Side-chain swaps in a minibinder against a bacterial phosphoesterase

The target is a bacterial phosphoesterase, or possibly one domain of it.

Target sequence: MGHRARKKKVKIGIISDSHDDIPATQQAIRIMKEHGCGFLIHAGDLCSPFIARIIRESGLQHAAVFGNNDGDRIALSRIIDITAAPRRIEVDGRIVAIFHEPLMNDCIDPSRVNVLIYGHTHIQETARRQNMVIVNPGALSGILVDRKTCAFYDTKTGEVESVEI

Starting binder sequence: MSEKLRKLLEQFEESAEYMIEYFIEFARENDDPEEVLDLAREMVRTLRNTAREIRDVAEEERRR

Computed backbone of the complex, before any changes:
């Protein structure tokens, strides 16, 4: 009896608040590829189509949400898969909720979401409510923070890792 | 000039160099002048926004 093909598990690379810091965005993508990430999430405030083009040209599957500083929404939408927050997607069997502003974190049913991702505060955070992980990857922009960070969510283990850029 | 501000200016210069090189390649490969003009407008807007943010950091540092 043949074993069914093993479902591919991926790491999700998570960035936010890049604010047009192109070198940091390029470095985050290099690190994602070195860590074997198969999916990129941007939690908003890119802000320009140049950041969006870097994401598209990376070749990674991706999803993003608009942040409060993303002004050219039509241009961004033509380049990458980006929508208004809140956004719910499924990646490798994991339900991902994406916000920019953390307006409704307490209202999310942790039995229905595996990982809740937000940005906006520029503060790296990993927290857990029951089986739901709450992640803010921090900011990529050197204007906003001294320590630029990204995060990785392992869909197989449910673990989160933060990496300094 | 502070170390933070020097670093921000270096990052700005690197981002500007990337945008210019990207624009040049796009313009060579794209026959639609309206698309080339649209990208030029994006580039200018992005550079102006980043420069303004860096200026705001510099002004905040001068206030003690």
């Amino acid at each position: 009896m043949g074993h069914r093909a093993r479902k591919k598990k991926v790491k999700i690379g998570i960035i936010s608040d890049s604010h047009d810091d192109i070198p940091a965005t390029q470095q985050a993508i290099r690190i994602m590829k070195e860590h074997g990430c198969g999916f990129l999430i941007h939690a908003g405030d890119l802000c320009s189509p140049f950041i969006a083009r870097i994401i598209r040209e990376s070749g990674l599957q991706h999803a993003a949400v608009f942040g409060n500083n993303d002004g050219d929404r039509i241009a961004l939408s033509r380049i990458i898969d980006i929508t208004a927050a809140p956004r719910r997607i499924e990646v490798d069997g994991r339900i991902v909720a994406i916000f920019h502003e953390p307006l409704m974190n307490d209202c999310i049913d942790p039995s229905r979401v595996n990982v809740l991702i937000y940005g906006h505060t520029h503060i790296q955070e990993t927290a857990r409510r029951q089986n739901m992980v709450i992640v803010n990857p921090g900011a990529l922009s050197g204007i906003l923070v001294d320590r630029k960070t990204c995060a990785f969510y392992d869909t197989k283990t449910g673990e989160v890792e933060s990496v300094e850029i | 000039m502070s170390e933070k501000l020097r670093k921000l200016l270096e990052q700005f210069e690197e981002s500007a160099e990337y945008m210019i090189e990207y624009f040049i390649e796009f313009a060579r490969e794209n026959d639609d002048p309206e698309e080339v003009l649209d990208l030029a407008r994006e580039m200018v807007r992005t550079l102006r926004n980043t420069a303004r943010e860096i200026r705001d950091v510099a002004e905040e540092e001068r206030r003690r």

All structures and changes in binding described here come from computation, and none has been measured.

The first step swaps Thr46 to Asp in the binder's second helix. The starting design, which serves as the parent (the best design so far), cannot be placed reliably on the target, so none of its residues has known contacts. The variant ranks lower and is set aside. Its placement is also uncertain, which leaves the loss unexplained.

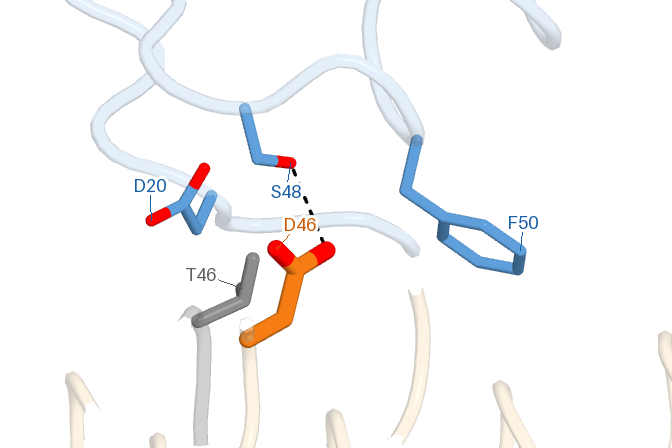
Thr46 to Asp is shown with target Asp20, Ser48 and Phe50, with the old side chain in gray, the new in orange and target residues in blue. Here and below, any dashes link polar atoms that lie close in one sampled model; only those that persist from model to model count as bonds in the text.

The next swap, Tyr22 to Glu, replaces an aromatic ring on the first helix with an acid. Computed binding is about the same, and the parent stays. Glu22 lies against target Phe50 and forms a salt bridge with target Arg53, but also sits near the negative charge of target Glu57. Attraction and repulsion may roughly cancel.

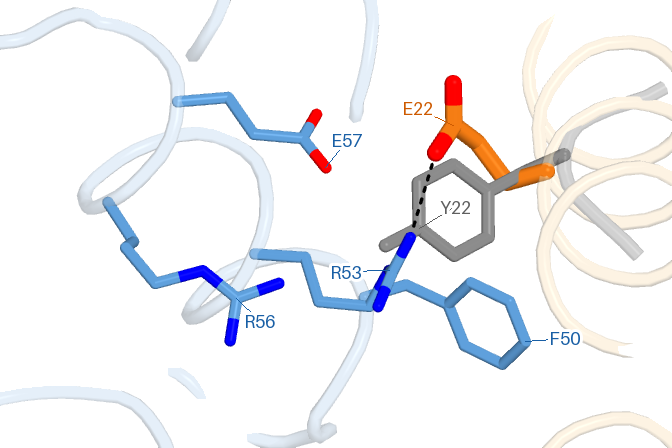
Tyr22 to Glu appears with target Phe50, Arg53, Arg56 and Glu57.

Met19 to Phe on the first helix is then combined with Ile54 to Thr on the second. The result is a predicted loss, and neither is kept. The variant has no dependable binding mode, and the effect of the rigid ring cannot be separated from that of the smaller, more polar threonine.

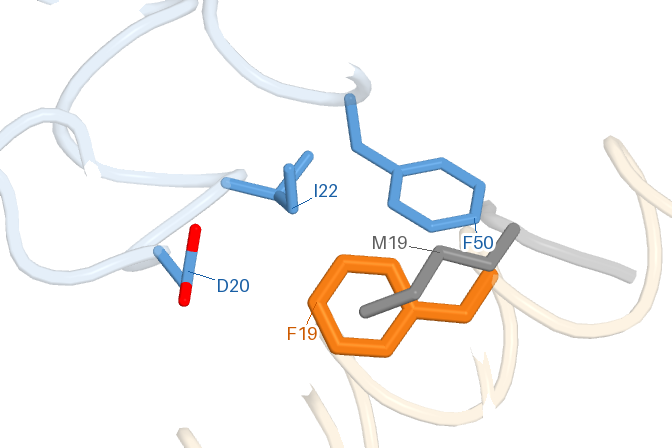
Met19 to Phe is drawn with target Asp20, Ile22 and Phe50.

Glu42 to Leu exchanges an acid on the second helix for a hydrophobic side chain. Predicted binding is weaker, so Glu42 remains. The modelled complex is too uncertain to show why.

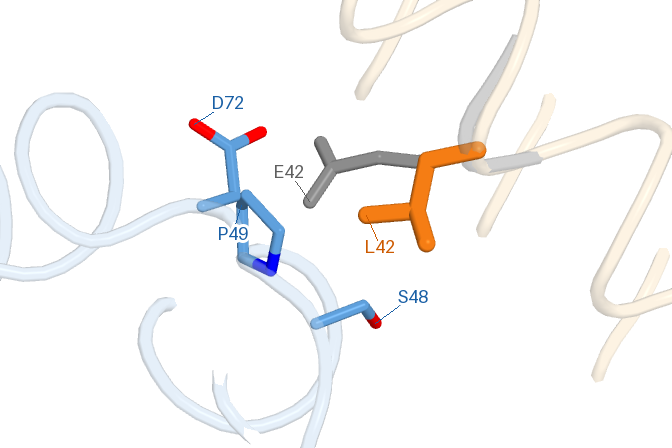
Glu42 to Leu is shown with target Ser48, Pro49 and Asp72, with the parent laid onto the variant's pose.

On the first helix, Ser15 to Asn trades a small hydroxyl for a somewhat larger amide. The ranking hardly moves, and the swap is not adopted. Asn15 hydrogen bonds to the backbone of target Asp20 and Ile22 and rests against the latter. These bonds may do little more than repay the cost of taking the amide out of water.

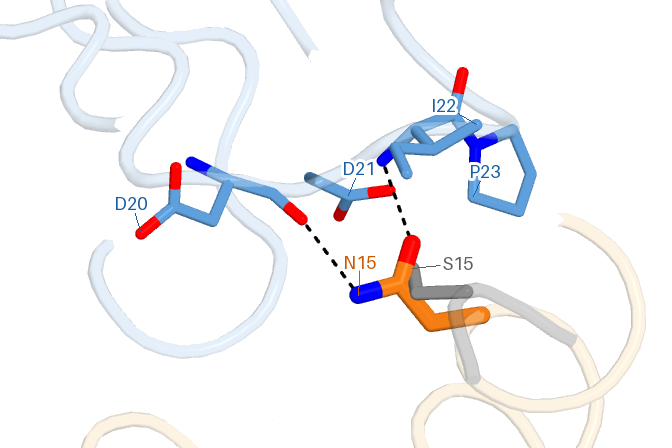
Ser15 to Asn appears with target Asp20, Asp21, Ile22 and Pro23.

Tyr22 to Leu keeps a hydrophobic side chain on the first helix but removes the ring and its hydroxyl. Computed binding goes down, and the parent is unchanged. No contacts can be assigned with confidence. Since glutamate is tolerated here, the position may favor a side chain capable of polar interactions.

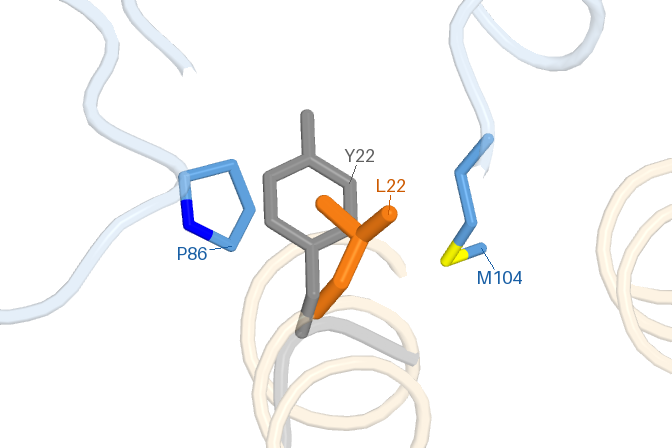
Tyr22 to Leu is drawn with target Pro86 and Met104, with the parent laid onto the variant's pose.

Ser15 to Leu puts a branched, nonpolar side chain on the first helix. The predicted gain is large, and this variant becomes the parent. The binder now has a defined position, with Leu15 nestled against target Asp20 and Ile22. Asparagine is similar in size yet brings no gain, which suggests that hydrophobic contact with target Ile22 is what helps.

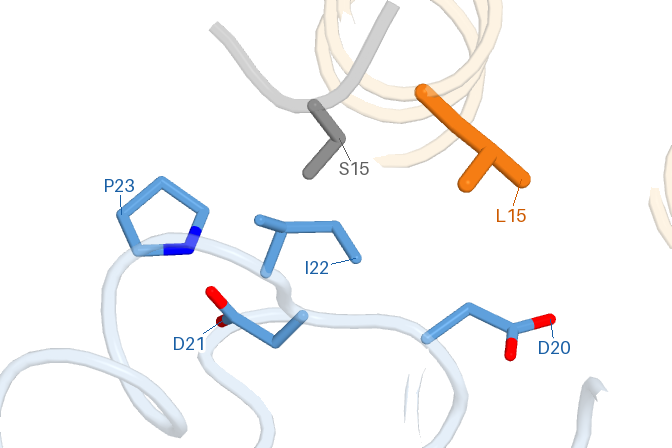
Ser15 to Leu is shown with target Asp20, Asp21, Ile22 and Pro23.

In the Leu15 parent, Thr46 on the second helix touches target Ser48 and Phe50, and this step swaps Thr46 to Gln. The variant ranks far lower and is dropped. It no longer settles into a clear orientation. With aspartate also unfavorable, a plausible reading is that this spot suits compact threonine better than longer, more polar groups.

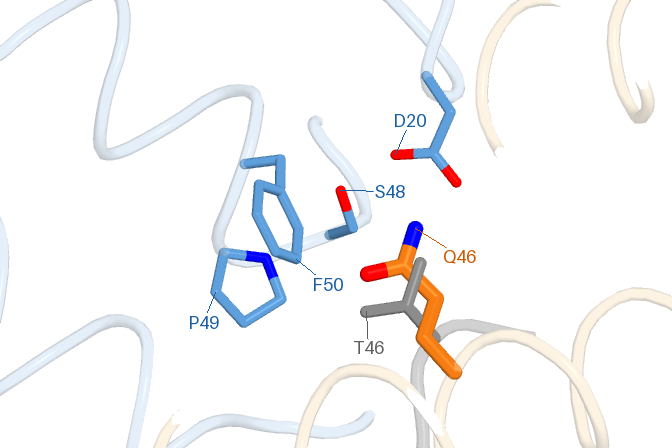
Thr46 to Gln is laid onto the parent's pose beside target Asp20, Ser48, Pro49 and Phe50.

Lys7 to His alters a first-helix residue that lies along target Ile143 and makes a salt bridge with target Asp146. The modelled interface deteriorates, so lysine is retained. His7 only grazes target Gly142, the salt bridge is gone, and binder Gln11 also loses its contact with target Ile143. Shorter and mostly uncharged, histidine probably cannot serve both the hydrophobic and the acidic parts of this loop.

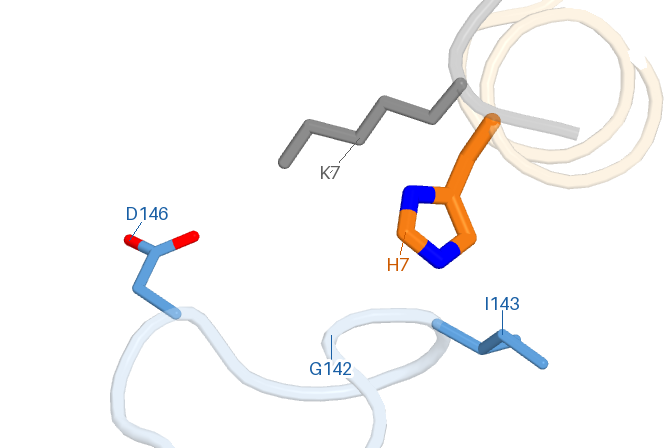
Lys7 to His appears with target Gly142, Ile143 and Asp146.

One helical turn earlier, Lys4 to Thr shortens another side chain that contacts target Ile143. Predicted binding is essentially unchanged, and the parent stands. Thr4 makes only glancing contact with that isoleucine, while binder Glu14 comes near the like charge of target Asp21. The contact made by Lys4 seems to contribute little.

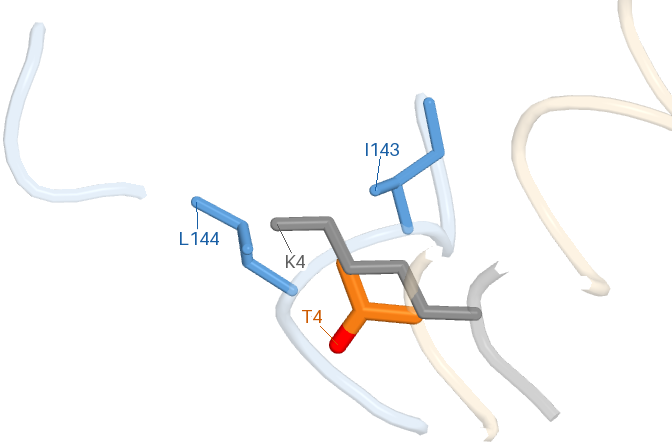
Lys4 to Thr is drawn with target Ile143 and Leu144.

The following step is Glu42 to Ile. In the parent, this second-helix glutamate sits against target Pro49 and Phe50 and forms a salt bridge with target Arg53. Computed binding goes down sharply, and the swap is discarded. The variant cannot be positioned with confidence. Like leucine earlier, isoleucine has no charge to offer the arginine, a likely reason for the loss.

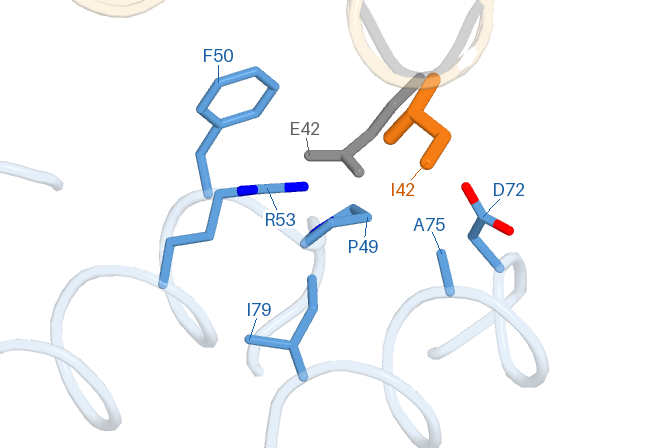
Glu42 to Ile is laid onto the parent's pose among target residues including Pro49, Phe50 and Arg53.

Leu15 to His and Arg45 to Asp are made together. Leu15 contacts target Asp20 and Ile22, while Arg45, on the second helix, forms a salt bridge with target Asp72. A large predicted loss follows, and neither swap is carried forward. The binding mode becomes uncertain. Histidine may weaken the hydrophobic contact and Asp45 may repel target Asp72, but their shares of the loss are unknown.

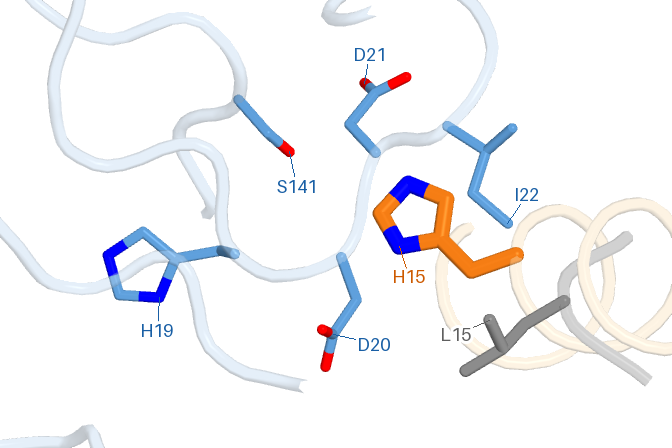
Leu15 to His is shown with target His19, Asp20, Asp21 and Ile22.

Another pair, Asp38 to Glu and Leu39 to Val, changes neighbors on the second helix. Asp38 has no consistent partner on the target, and Leu39 leans on target Phe50. The modelled interface improves, and both swaps enter the parent. Glu38 reaches target Arg78 to form a salt bridge, while Val39 keeps the contact with target Phe50. The longer acid could explain the gain, although neither swap is tested alone.

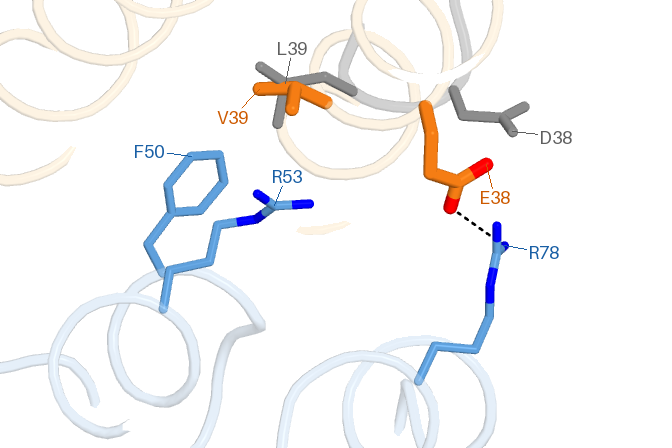
Asp38 to Glu and Leu39 to Val appear with target Phe50, Arg53 and Arg78.

Glu42 to Gly removes the side chain that meets target Pro49 and Phe50 and pairs with target Arg53. This variant ranks much lower, and the parent keeps its glutamate. The model finds no trustworthy arrangement of the two proteins. Glycine may also loosen the helix, but what it shares with leucine and isoleucine is the lack of a negative charge, which again points to the salt bridge.

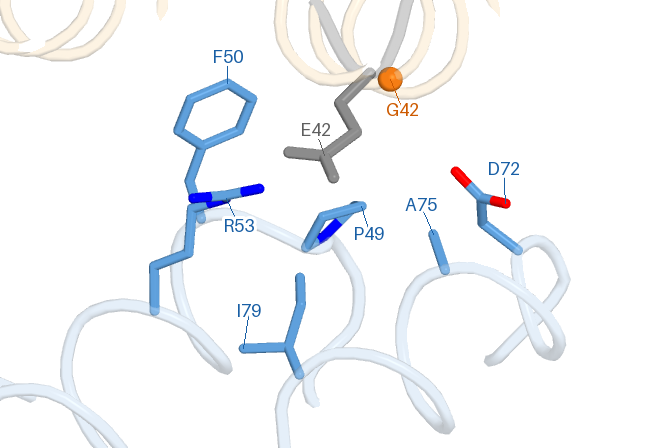
Glu42 to Gly is laid onto the parent's pose near target residues including Pro49, Phe50 and Arg53.

Lys7 to Arg revisits the first-helix lysine that touches target Ile143 and pairs with target Asp146. The variant ranks about level with the parent, which keeps Lys7. Arginine preserves both interactions and hydrogen bonds to the backbone of target Gly142. Taken with the histidine result, this suggests that length and positive charge are what count here.

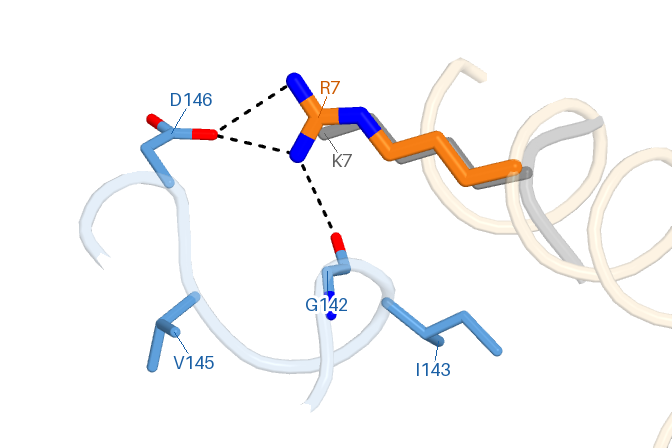
Lys7 to Arg is drawn with target Gly142, Ile143, Val145 and Asp146.

Thr50 to His enlarges a second-helix residue that only brushes target Asp20. Predicted binding is stronger, and His50 joins the parent. Its ring lies against that aspartate and makes a hydrogen bond to it. Histidine apparently spans a gap that threonine is too short to close, bringing a hydrogen-bond donor to an acidic loop.

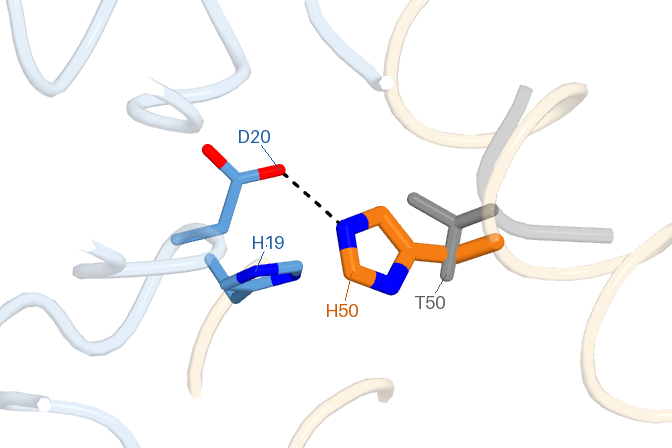
Thr50 to His is shown with target His19 and Asp20.

Leu15 to Trp places a large aromatic group where the current parent's leucine meets target Ile22. The modelled interface deteriorates markedly, and leucine stays. Trp15 lies on target His19, Asp20 and Asp21 instead. Binder Gln11 loses its hydrogen bond to the backbone of target His19, and binder Tyr18 leaves target Phe50 and Ile54 for target Pro23. The indole seems too bulky for the site, displacing other contacts along the first helix.

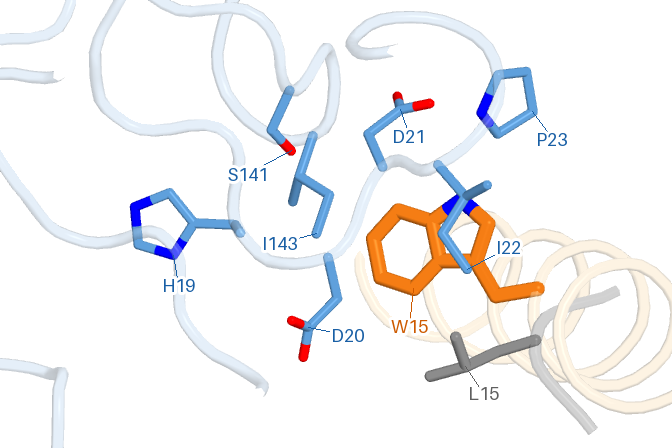
Leu15 to Trp appears among target residues including His19, Asp20, Asp21, Ile22 and Pro23.

Leu15 to Ala is paired with Glu38 to Arg. In the parent, Leu15 rests on target Ile22, and Glu38 now makes only marginal contact with target Arg78. Predicted binding is much weaker, and the pair is rejected. No reliable placement emerges. Alanine may be too small to reach target Ile22, and Arg38 may be repelled by target Arg78, but this step cannot distinguish the two effects.

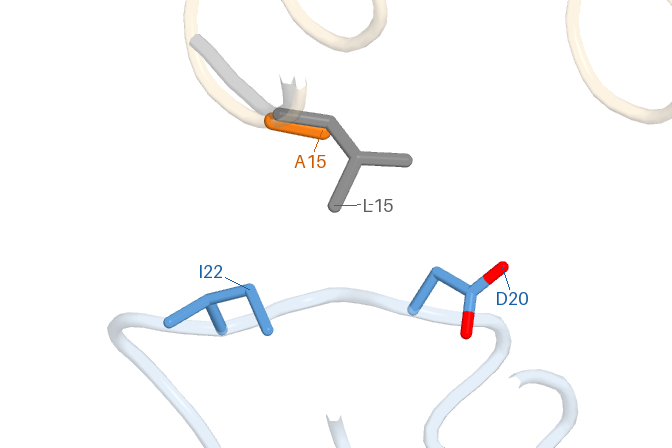
Leu15 to Ala is laid onto the parent's pose beside target Asp20 and Ile22.

The best design overall carries Ser15 to Leu, Asp38 to Glu, Leu39 to Val and Thr50 to His. It ranks far higher than the starting design, and its interface is predicted with confidence.

Final binder sequence: MSEKLRKLLEQFEELAEYMIEYFIEFARENDDPEEVLEVAREMVRTLRNHAREIRDVAEEERRR

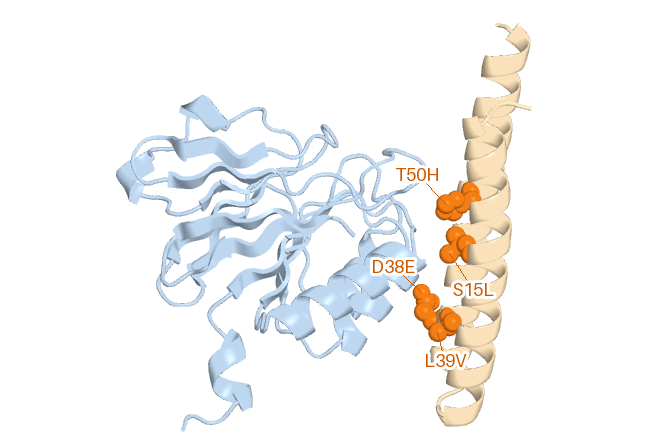
The whole final complex shows the target in pale blue and the binder in pale orange, with the side chains that differ from the start as orange spheres.

Against this target, the predictions favor a binder that covers the hydrophobic surface formed by target Ile22, Phe50 and Ile54. The clearest preference is for a medium-sized nonpolar side chain at binder position 15, where leucine ranks well above serine and tryptophan, and asparagine brings no gain. Binder Tyr18, Met19, Tyr22, Val39 and Met43 gather around target Phe50, with Tyr22 also hydrogen bonding to target Arg53 and Glu57. Binder Leu8 and Gln11 cover target Ile143, although they, like Tyr18 and Met43, are never varied.

Around this center, the models favor complementary polar groups on the binder: glutamate at 42 for target Arg53, lysine or arginine at 7 for target Asp146, histidine at 50 for target Asp20, and compact threonine at 46 beside target Ser48. Binder Arg45, facing target Asp72, and Glu38, near target Arg78, may also help, but neither is varied alone. The changes to avoid, by these predictions, are removing the acid at 42, placing a bulky or polar group at 15, using a longer polar residue at 46, giving up length and charge at 7, and making 22 purely aliphatic.